# Antibody substitutions at the loops of a zinc-dependent hydrolase

Target, a Eubacteriales Zn-dependent hydrolase with a beta-lactamase fold: MEIAWLGHSSFLIKDSRNRLILTDPFNDQVGYETYKGNANFVTISHSHFDHAYTDEVKGNPKIINTPGNYNFDDLNIIGVNSYHDKQLGAVRGKNIIFIIEVDGYRICHLGDLGYILSDEEVTALGAIDVLLVPVGGNFTINGVEAKKLCEKINSHLIIPMHYKTPLLSFPIDGVENFISAIKNGERLQNNTLKLESKLTENNNVKILTAN

Starting antibody Fv: VH: QVQLQQSDAELVKPGASVKISCKASGYTFTDYQMHWAKQKPEQGLEWIGYIIVVNGKTKYNEKFKGKATLTADKSSSTAYMQLNSLTSEDSAVYFCKREFDGHWGQGTTLTVSS VL: DIQMTQSPASLSVSVGETVTITCRASENINLFIAWYQQKQGKSPQLLVYATDILEDGVPSRFSGSGSGTQYSLKINSLQSEDFGSYYCQHYSRLPQTFGGGTRLEIK

Backbone model:
Amino acid sequence: MEIAWLGHSSFLIKDSRNRLILTDPFNDQVGYETYKGNANFVTISHSHFDHAYTDEVKGNPKIINTPGNYNFDDLNIIGVNSYHDKQLGAVRGKNIIFIIEVDGYRICHLGDLGYILSDEEVTALGAIDVLLVPVGGNFTINGVEAKKLCEKINSHLIIPMHYKTPLLSFPIDGVENFISAIKNGERLQNNTLKLESKLTENNNVKILTAN
Amino acid sequence: QVQLQQSDAELVKPGASVKISCKASGYTFTDYQMHWAKQKPEQGLEWIGYIIVVNGKTKYNEKFKGKATLTADKSSSTAYMQLNSLTSEDSAVYFCKREFDGHWGQGTTLTVSS
Amino acid sequence: DIQMTQSPASLSVSVGETVTITCRASENINLFIAWYQQKQGKSPQLLVYATDILEDGVPSRFSGSGSGTQYSLKINSLQSEDFGSYYCQHYSRLPQTFGGGTRLEIK
Repeated sequence: MEIAWLGHSSFLIKDSRNRLILTDPFNDQVGYETYKGNANFVTISHSHFDHAYTDEVKGNPKIINTPGNYNFDDLNIIGVNSYHDKQLGAVRGKNIIFIIEVDGYRICHLGDLGYILSDEEVTALGAIDVLLVPVGGNFTINGVEAKKLCEKINSHLIIPMHYKTPLLSFPIDGVENFISAIKNGERLQNNTLKLESKLTENNNVKILTAN
Repeated sequence: QVQLQQSDAELVKPGASVKISCKASGYTFTDYQMHWAKQKPEQGLEWIGYIIVVNGKTKYNEKFKGKATLTADKSSSTAYMQLNSLTSEDSAVYFCKREFDGHWGQGTTLTVSS
Repeated sequence: DIQMTQSPASLSVSVGETVTITCRASENINLFIAWYQQKQGKSPQLLVYATDILEDGVPSRFSGSGSGTQYSLKINSLQSEDFGSYYCQHYSRLPQTFGGGTRLEIK
């Protein structure tokens, strides 16, 4: 299985059957190149321009933008309600956490989560192998909050997302506050991780480079 | 302290070209996009486009494609906007701005007059 | 392109009054709006971004609000330094566009 960071909150997941799962595709305001390739599935955590731009996506993908259980043979996608603020969505609206079960991994994409999940909410997620966590602050949890949440979830692998890079047009925090708080992290030279074996270490932070 | 220092006002003839500079200081120039805006007297602002300084990629408002060309020189921490085939409609104050995080240059007044 | 319709175009008020300036977007901009103040002969200065986040150093008498297509900047207890022009700008997709502006003058 491969996970590629396309920038912001957008990832392209390629499973062992060559199915393509695209998360939170963004529009041309965000700063990265928009995704123009194929996808079999698209998950959308909420209907904002930086997470829900499907106009250029090819392959007639199945769009998953509501909570629920979605089963596609040996691929399962679980959408869990959450909020894009600390006020139960009153200011920024709802956010869907997606758990993608594929190739024996549970990949959790937090979207634009605006608060630290309760113990009950964390328990409801179940065991998480790969956590894709926003760290940019502003309308999402910041680096310090993300560190606290990562410790509660206790996934094997953590990939920070939704933070300031030279390509991003938004005035949000860089990844440095998260790295300093969690005291962990390997910066990688590319945008792609290959997962071929069972993950065993906890809270292993990988910082990808978007193209 | 973040500063964006633009080149001096220009008086030019119709049909000419002009290159406006924006020198950045007080931050890492390659960490941010540089945006440009146009303001006519007594009118609103117009977004022209941006350049991603680290890699040189640009995006333009369709209205300004062919009119404006954005470049950046990393070694001098300077962004440039070239305006071509000038007409009286190009007479305006032009601003560089660092994304939209509140840092603007002082403006460069362009007057196109025969 | 998303059009930003700003109102009023001008306003005469006294120090100490409360002012509300509005922007209507032609499409949902999902809270991606910024507000600027511009003094005559100066560059615009950011006041508020992301609908309601005050830029550092901006007095708390400024506040932003709204959702969807309807947004407002409110100035409580106007001070003499608050007179000038005000602009909204969306940044939800390219091209970014600005409102037509509001000239705030002393009565």

The site is made of target loops, including N27 to E33, H48 and F49, R92, F139, and K164 to P171. Antibody residues carry HC (heavy chain) or LC (light chain), and residues without a prefix are the target's. Numbering is sequential along each chain. All structures and binding outcomes here come from a model, and none is measured.

Each mutant is built on and compared with the working design, the best so far.

## 1. HC D31->F + HC K57->P + LC L94->Y

What happens when CDR-H1, CDR-H2 and CDR-L3 change together?

Result: Predicted affinity decreases sharply, and the mutant is dropped. In the starting design, HC D31 hydrogen-bonds through its backbone to K164, HC K57 forms a salt bridge with E33, and LC L94 lies against D28 and Q29. The mutant has no reliable pose. Lost charges, a proline-constrained backbone or added bulk could each contribute.

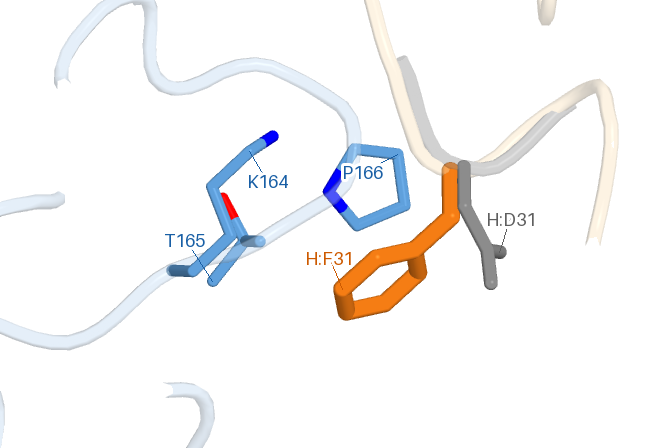
HC D31->F near K164, T165 and P166, with the old side chain gray, the new one orange and target residues blue. The close-ups each come from a single predicted structure, whose polar contacts are dashed; the text goes by what most predictions agree on, which may be fewer bonds.

## 2. HC Q33->Y

How does tyrosine fare at this CDR-H1 position?

Result: The mutant is far less likely to bind, by the model, and is discarded. HC Q33 hydrogen-bonds to the L167 backbone and rests against S169, whereas the tyrosine version cannot be placed with confidence. A rigid ring probably cannot reproduce the geometry of the glutamine amide.

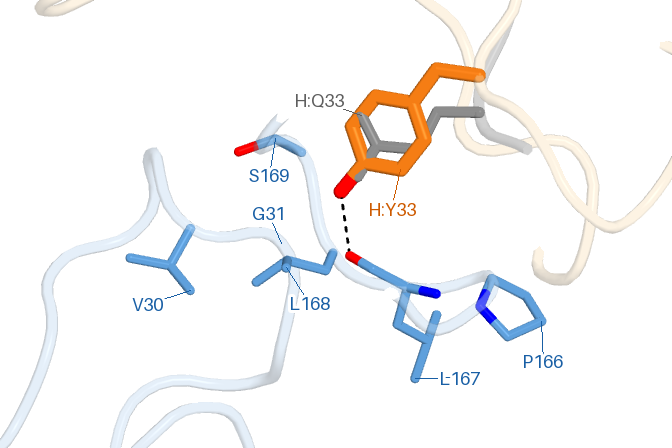
HC Q33->Y with V30, G31 and P166 to S169.

## 3. LC Y91->F

What does removing a hydroxyl from CDR-L3 do?

Result: The substitution is predicted to be beneficial, and this mutant becomes the working design. Both rings pack against F170, and framework residue LC Y49 gains contact with F139. Phenylalanine may suit these aromatic surroundings because it keeps the ring without a polar group to bury.

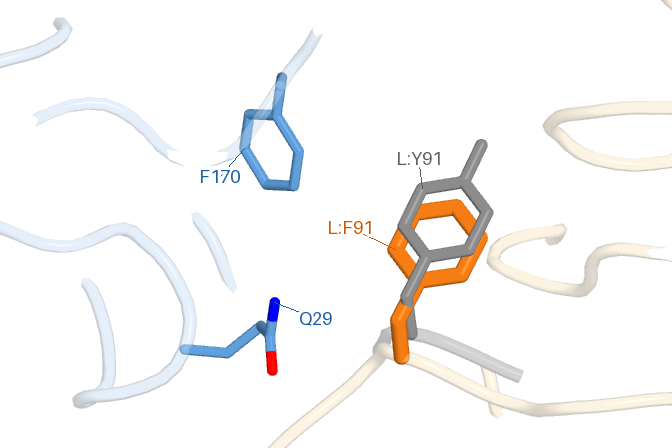
LC Y91->F with Q29 and F170.

## 4. LC Q96->L

What follows from exchanging an amide for a hydrocarbon in CDR-L3?

Result: The modelled interaction gets weaker, so glutamine stays. LC Q96 both hydrogen-bonds to Q29 and packs against it, while leucine only grazes it. Leucine's side chain cannot donate or accept a hydrogen bond, which plausibly accounts for the loss.

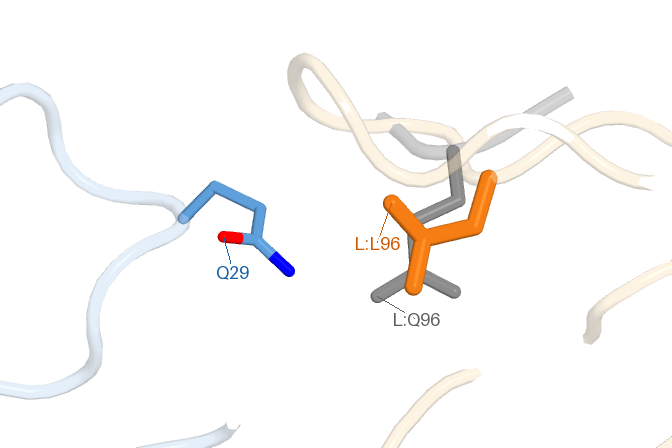
LC Q96->L beside Q29.

## 5. HC Y50->I + LC I53->F + LC S92->Q

How do these substitutions in CDR-H2, CDR-L2 and CDR-L3 combine?

Result: The combination is predicted to be strongly deleterious and is rejected. In the working design, HC Y50 brushes D28 and G31, and LC I53 brushes R92. LC S92 sits against F49 and makes a backbone hydrogen bond to N27. No dependable pose emerges for the mutant, and the three effects cannot be separated.

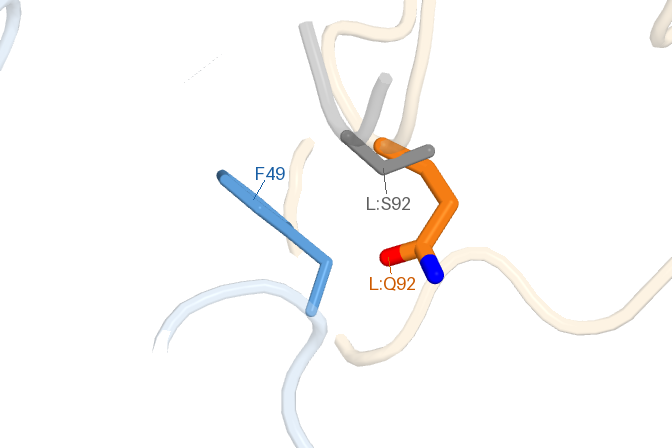
LC S92->Q beside F49.

## 6. LC S92->L

What is the effect of leucine alone at this CDR-L3 position?

Result: Predicted affinity decreases, and serine is retained. Leucine keeps both the backbone hydrogen bond to N27 and the packing against F49, so the contacts do not explain the decline. A larger side chain may be harder to accommodate here.

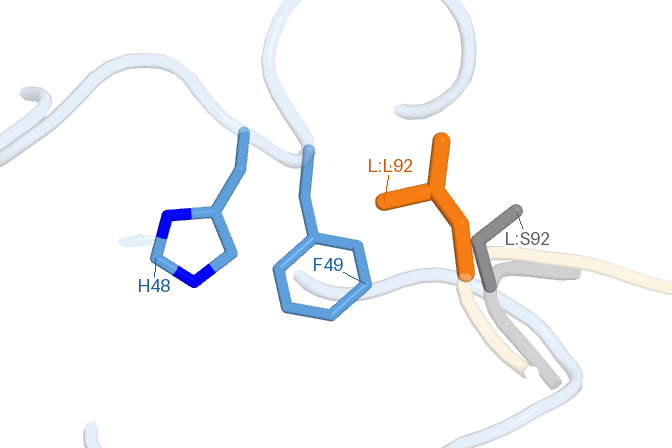
LC S92->L with H48 and F49.

## 7. HC Q33->L

How does an aliphatic side chain perform here in CDR-H1?

Result: The modelled interaction gets much weaker, and the working design stands. As with tyrosine, a convincing pose disappears. Leucine is close to glutamine in size, so bulk alone is an unlikely cause. Both replacements lack the amide, suggesting that the hydrogen bond to the L167 backbone anchors this loop.

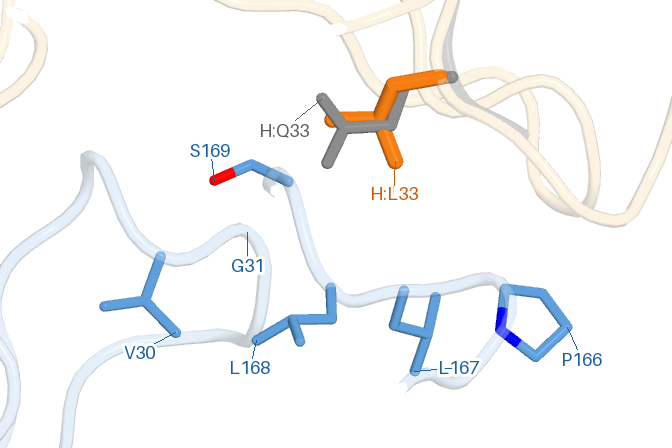
HC Q33->L with V30, G31 and P166 to S169.

## 8. LC N30->K + LC R93->H + LC L94->K

What comes of altering the charges of CDR-L1 and CDR-L3?

Result: By the model, this mutant is much less likely to bind, and it is set aside. Beforehand, LC N30 packs against H48, LC R93 skims N27 and Q29, and LC L94 covers D28 and Q29. Afterwards the pose is too uncertain to read. The added positive charge may be unwelcome, but no substitution is tested alone.

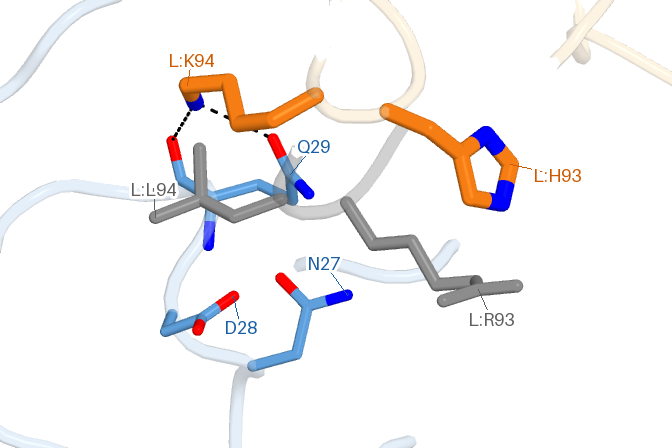
LC R93->H + LC L94->K with N27, D28 and Q29.

## 9. HC D31->V

What changes when CDR-H1 trades an acid for valine?

Result: The substitution is predicted to be deleterious, so aspartate remains. The hydrogen bond to K164 survives, since it uses the antibody's backbone. Aspartate may add a longer-range attraction to that lysine, which valine, like the phenylalanine in mutant 1, cannot offer.

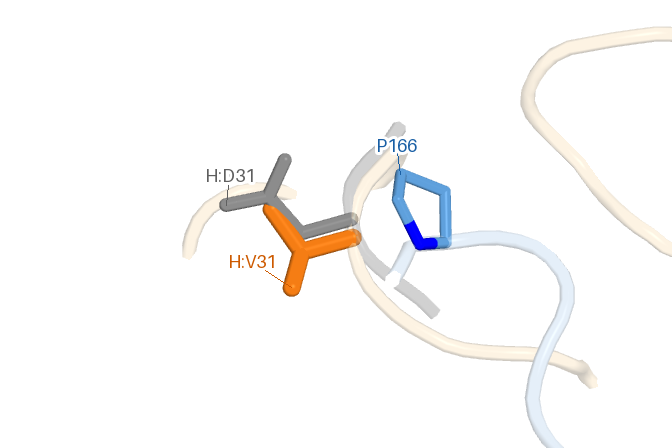
HC D31->V beside P166.

## 10. LC Q96->S

How does a short polar side chain do at this CDR-L3 position?

Result: Predicted affinity decreases steeply, and the mutant is not kept. Serine makes no lasting contact with the target, giving up both the hydrogen bond and the packing with Q29. Together with the milder loss for leucine, this suggests that the position needs reach as well as polarity.

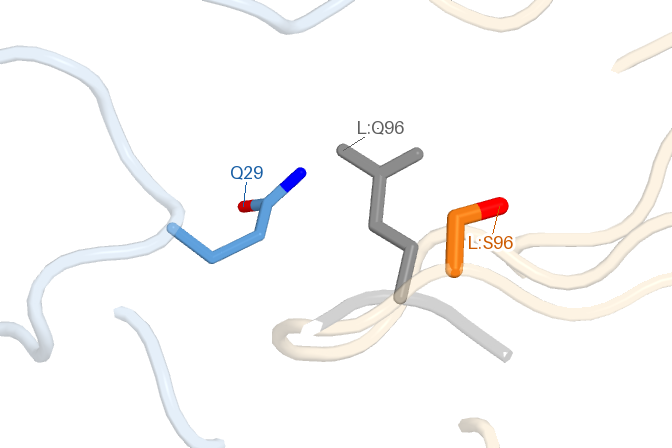
LC Q96->S beside Q29.

## 11. LC S92->G

What happens if this CDR-L3 side chain is removed?

Result: The substitution is predicted to be neutral, and the working design keeps serine. Glycine loses the packing against F49 but preserves the backbone hydrogen bond to N27. The serine side chain therefore seems to add little.

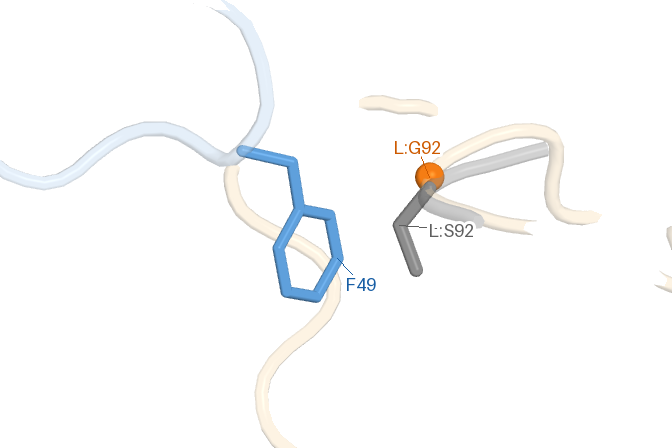
LC S92->G beside F49.

## 12. HC V54->I + HC K57->R + LC N30->D

What is the joint effect of these substitutions in CDR-H2 and CDR-L1?

Result: The modelled interaction gets stronger, and all three enter the working design. HC I54 packs against P166 as valine does, and LC D30 meets H48 as asparagine does. HC K57 has only marginal contact with E33 by this stage, whereas arginine lies against it. Arginine's reach, isoleucine's extra carbon or aspartate's charge near a histidine could each help, but none can be singled out.

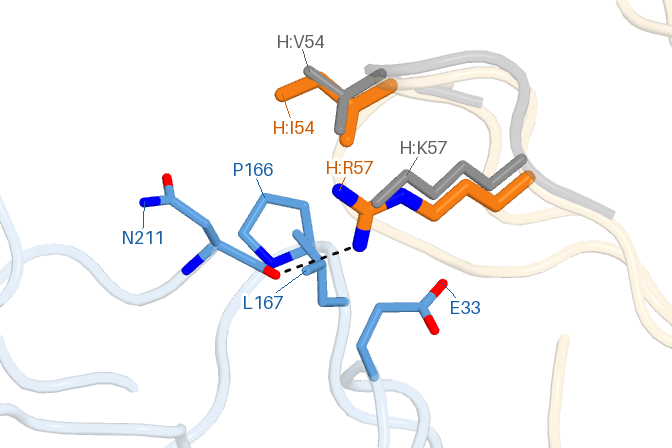
HC V54->I + HC K57->R with E33, P166, L167 and N211.

## 13. LC S92->D

How does an acid behave at this CDR-L3 position?

Result: The mutant is less likely to bind, by the model, and is dropped. The backbone bond to N27 and the packing against F49 both persist, leaving no lost contact to blame. Since aspartate and leucine both fall short while glycine holds level, small size seems to be the preference.

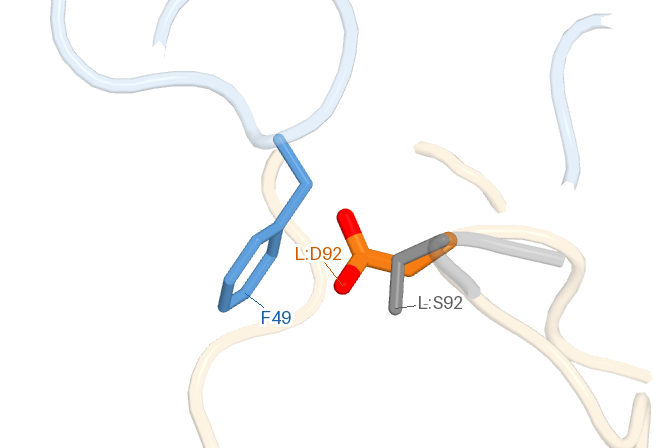
LC S92->D beside F49.

## 14. HC Y50->R

What does exchanging a ring for a basic side chain do in CDR-H2?

Result: Predicted affinity increases, and arginine joins the working design. Going into this trial, HC Y50 hydrogen-bonds to the D28 backbone, yet its replacement has only glancing contact with D28 and G31. The contacts do not account for the gain. One possibility is electrostatic attraction to this acidic loop, which needs no close contact.

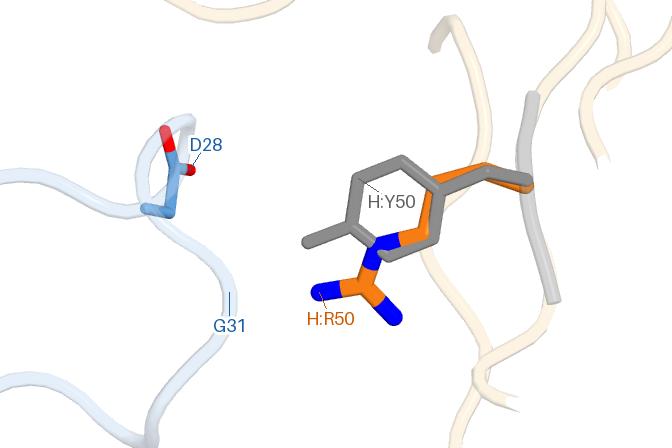
HC Y50->R with D28 and G31.

## 15. HC F100->A

What follows from trimming a CDR-H3 ring to a methyl group?

Result: Predicted affinity stays about the same, and the substitution is not adopted. Phenylalanine only brushes Q29, S169 and P171, and alanine keeps a faint contact with S169. Despite its size, the ring appears to contribute little.

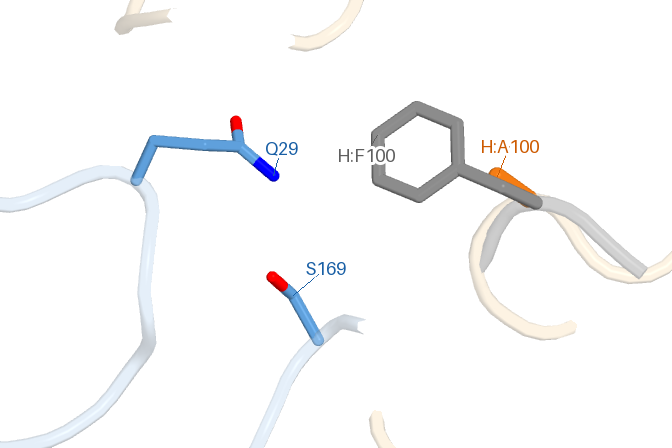
HC F100->A with Q29 and S169.

## 16. LC D30->Q + LC I53->V + LC F91->L

How does the design respond to a substitution in each LC CDR?

Result: The set is predicted to be deleterious and is not carried forward. LC Q30 keeps contact with H48 and adds hydrogen bonds to the backbones of S47 and F49. At LC 53, a light touch shifts from F139 to R92. LC L91 leaves F170 and only skims Q29 and F49, while HC F100 takes up packing against F170.

LC Y49 also loses F139, and LC Q96 loses its hydrogen bond to Q29. These losses may outweigh the new bonds, though no single substitution can be held responsible.

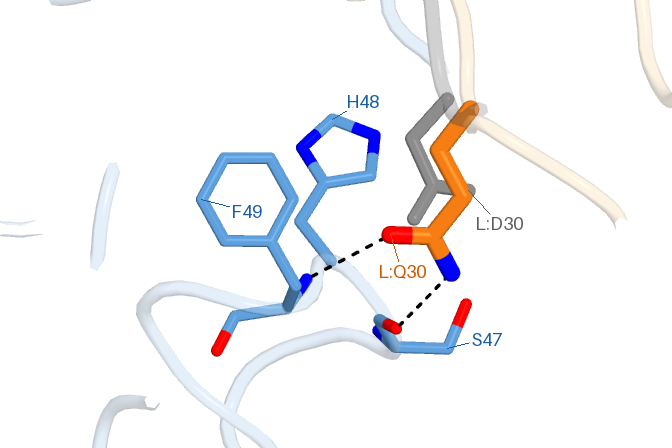
LC D30->Q with S47, H48 and F49.

## 17. LC I33->V

What does shortening this CDR-L1 side chain do?

Result: The modelled interaction is essentially unchanged, and isoleucine stays. Neither residue has a persistent contact with the target, so removing one carbon presumably leaves the interface undisturbed.

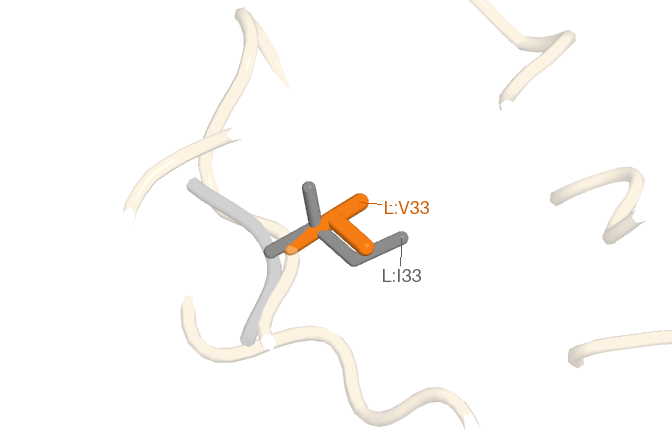
LC I33->V, with no target residue close enough to be drawn.

## The resulting design

Mutant 14 is the best overall, carrying HC Y50->R + HC V54->I + HC K57->R + LC N30->D + LC Y91->F. Its predicted affinity is far above that of the starting design, and its interface is modelled with confidence. In this complex, HC R57 hydrogen-bonds to the N211 backbone.

Final sequence: VH: QVQLQQSDAELVKPGASVKISCKASGYTFTDYQMHWAKQKPEQGLEWIGRIIVINGRTKYNEKFKGKATLTADKSSSTAYMQLNSLTSEDSAVYFCKREFDGHWGQGTTLTVSS VL: DIQMTQSPASLSVSVGETVTITCRASENIDLFIAWYQQKQGKSPQLLVYATDILEDGVPSRFSGSGSGTQYSLKINSLQSEDFGSYYCQHFSRLPQTFGGGTRLEIK

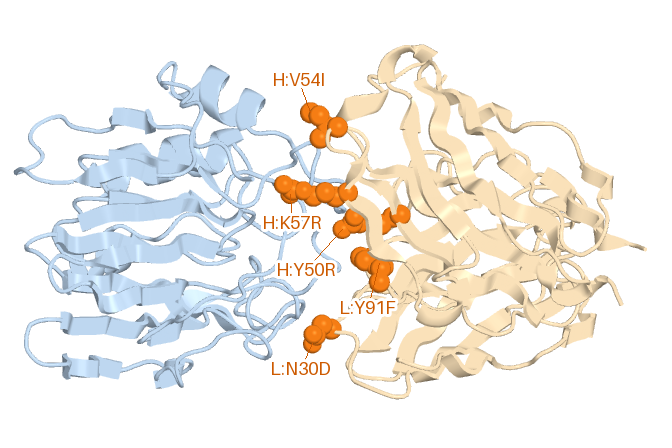
The whole final complex, with the target pale blue, the antibody pale orange and side chains that differ from the start as orange spheres.

## What this target wants

The predictions favor glutamine at HC 33 and LC 96, where amides reach the L167 backbone and Q29. They also favor aspartate at HC 31 near K164, a lysine that HC Y32 packs against and HC E99 holds in a salt bridge, although those last two are untested.

The target's nonpolar surface is met by LC F32 on F49 and F170, LC Y49 on F139 and P171, and HC I52 and HC I54 on L167 and P166. At LC 91, facing F170, phenylalanine is preferred to tyrosine. Near the acidic D28 to E33 loop, arginine is favored at HC 50, while HC R57, HC I54 and LC D30 are supported only as a group.

LC 92 bonds through its backbone and does best with serine or glycine, whereas HC 100 and LC 33 tolerate smaller residues without predicted gain. The predictions argue against replacing either key glutamine, putting valine at HC 31 or enlarging LC 92.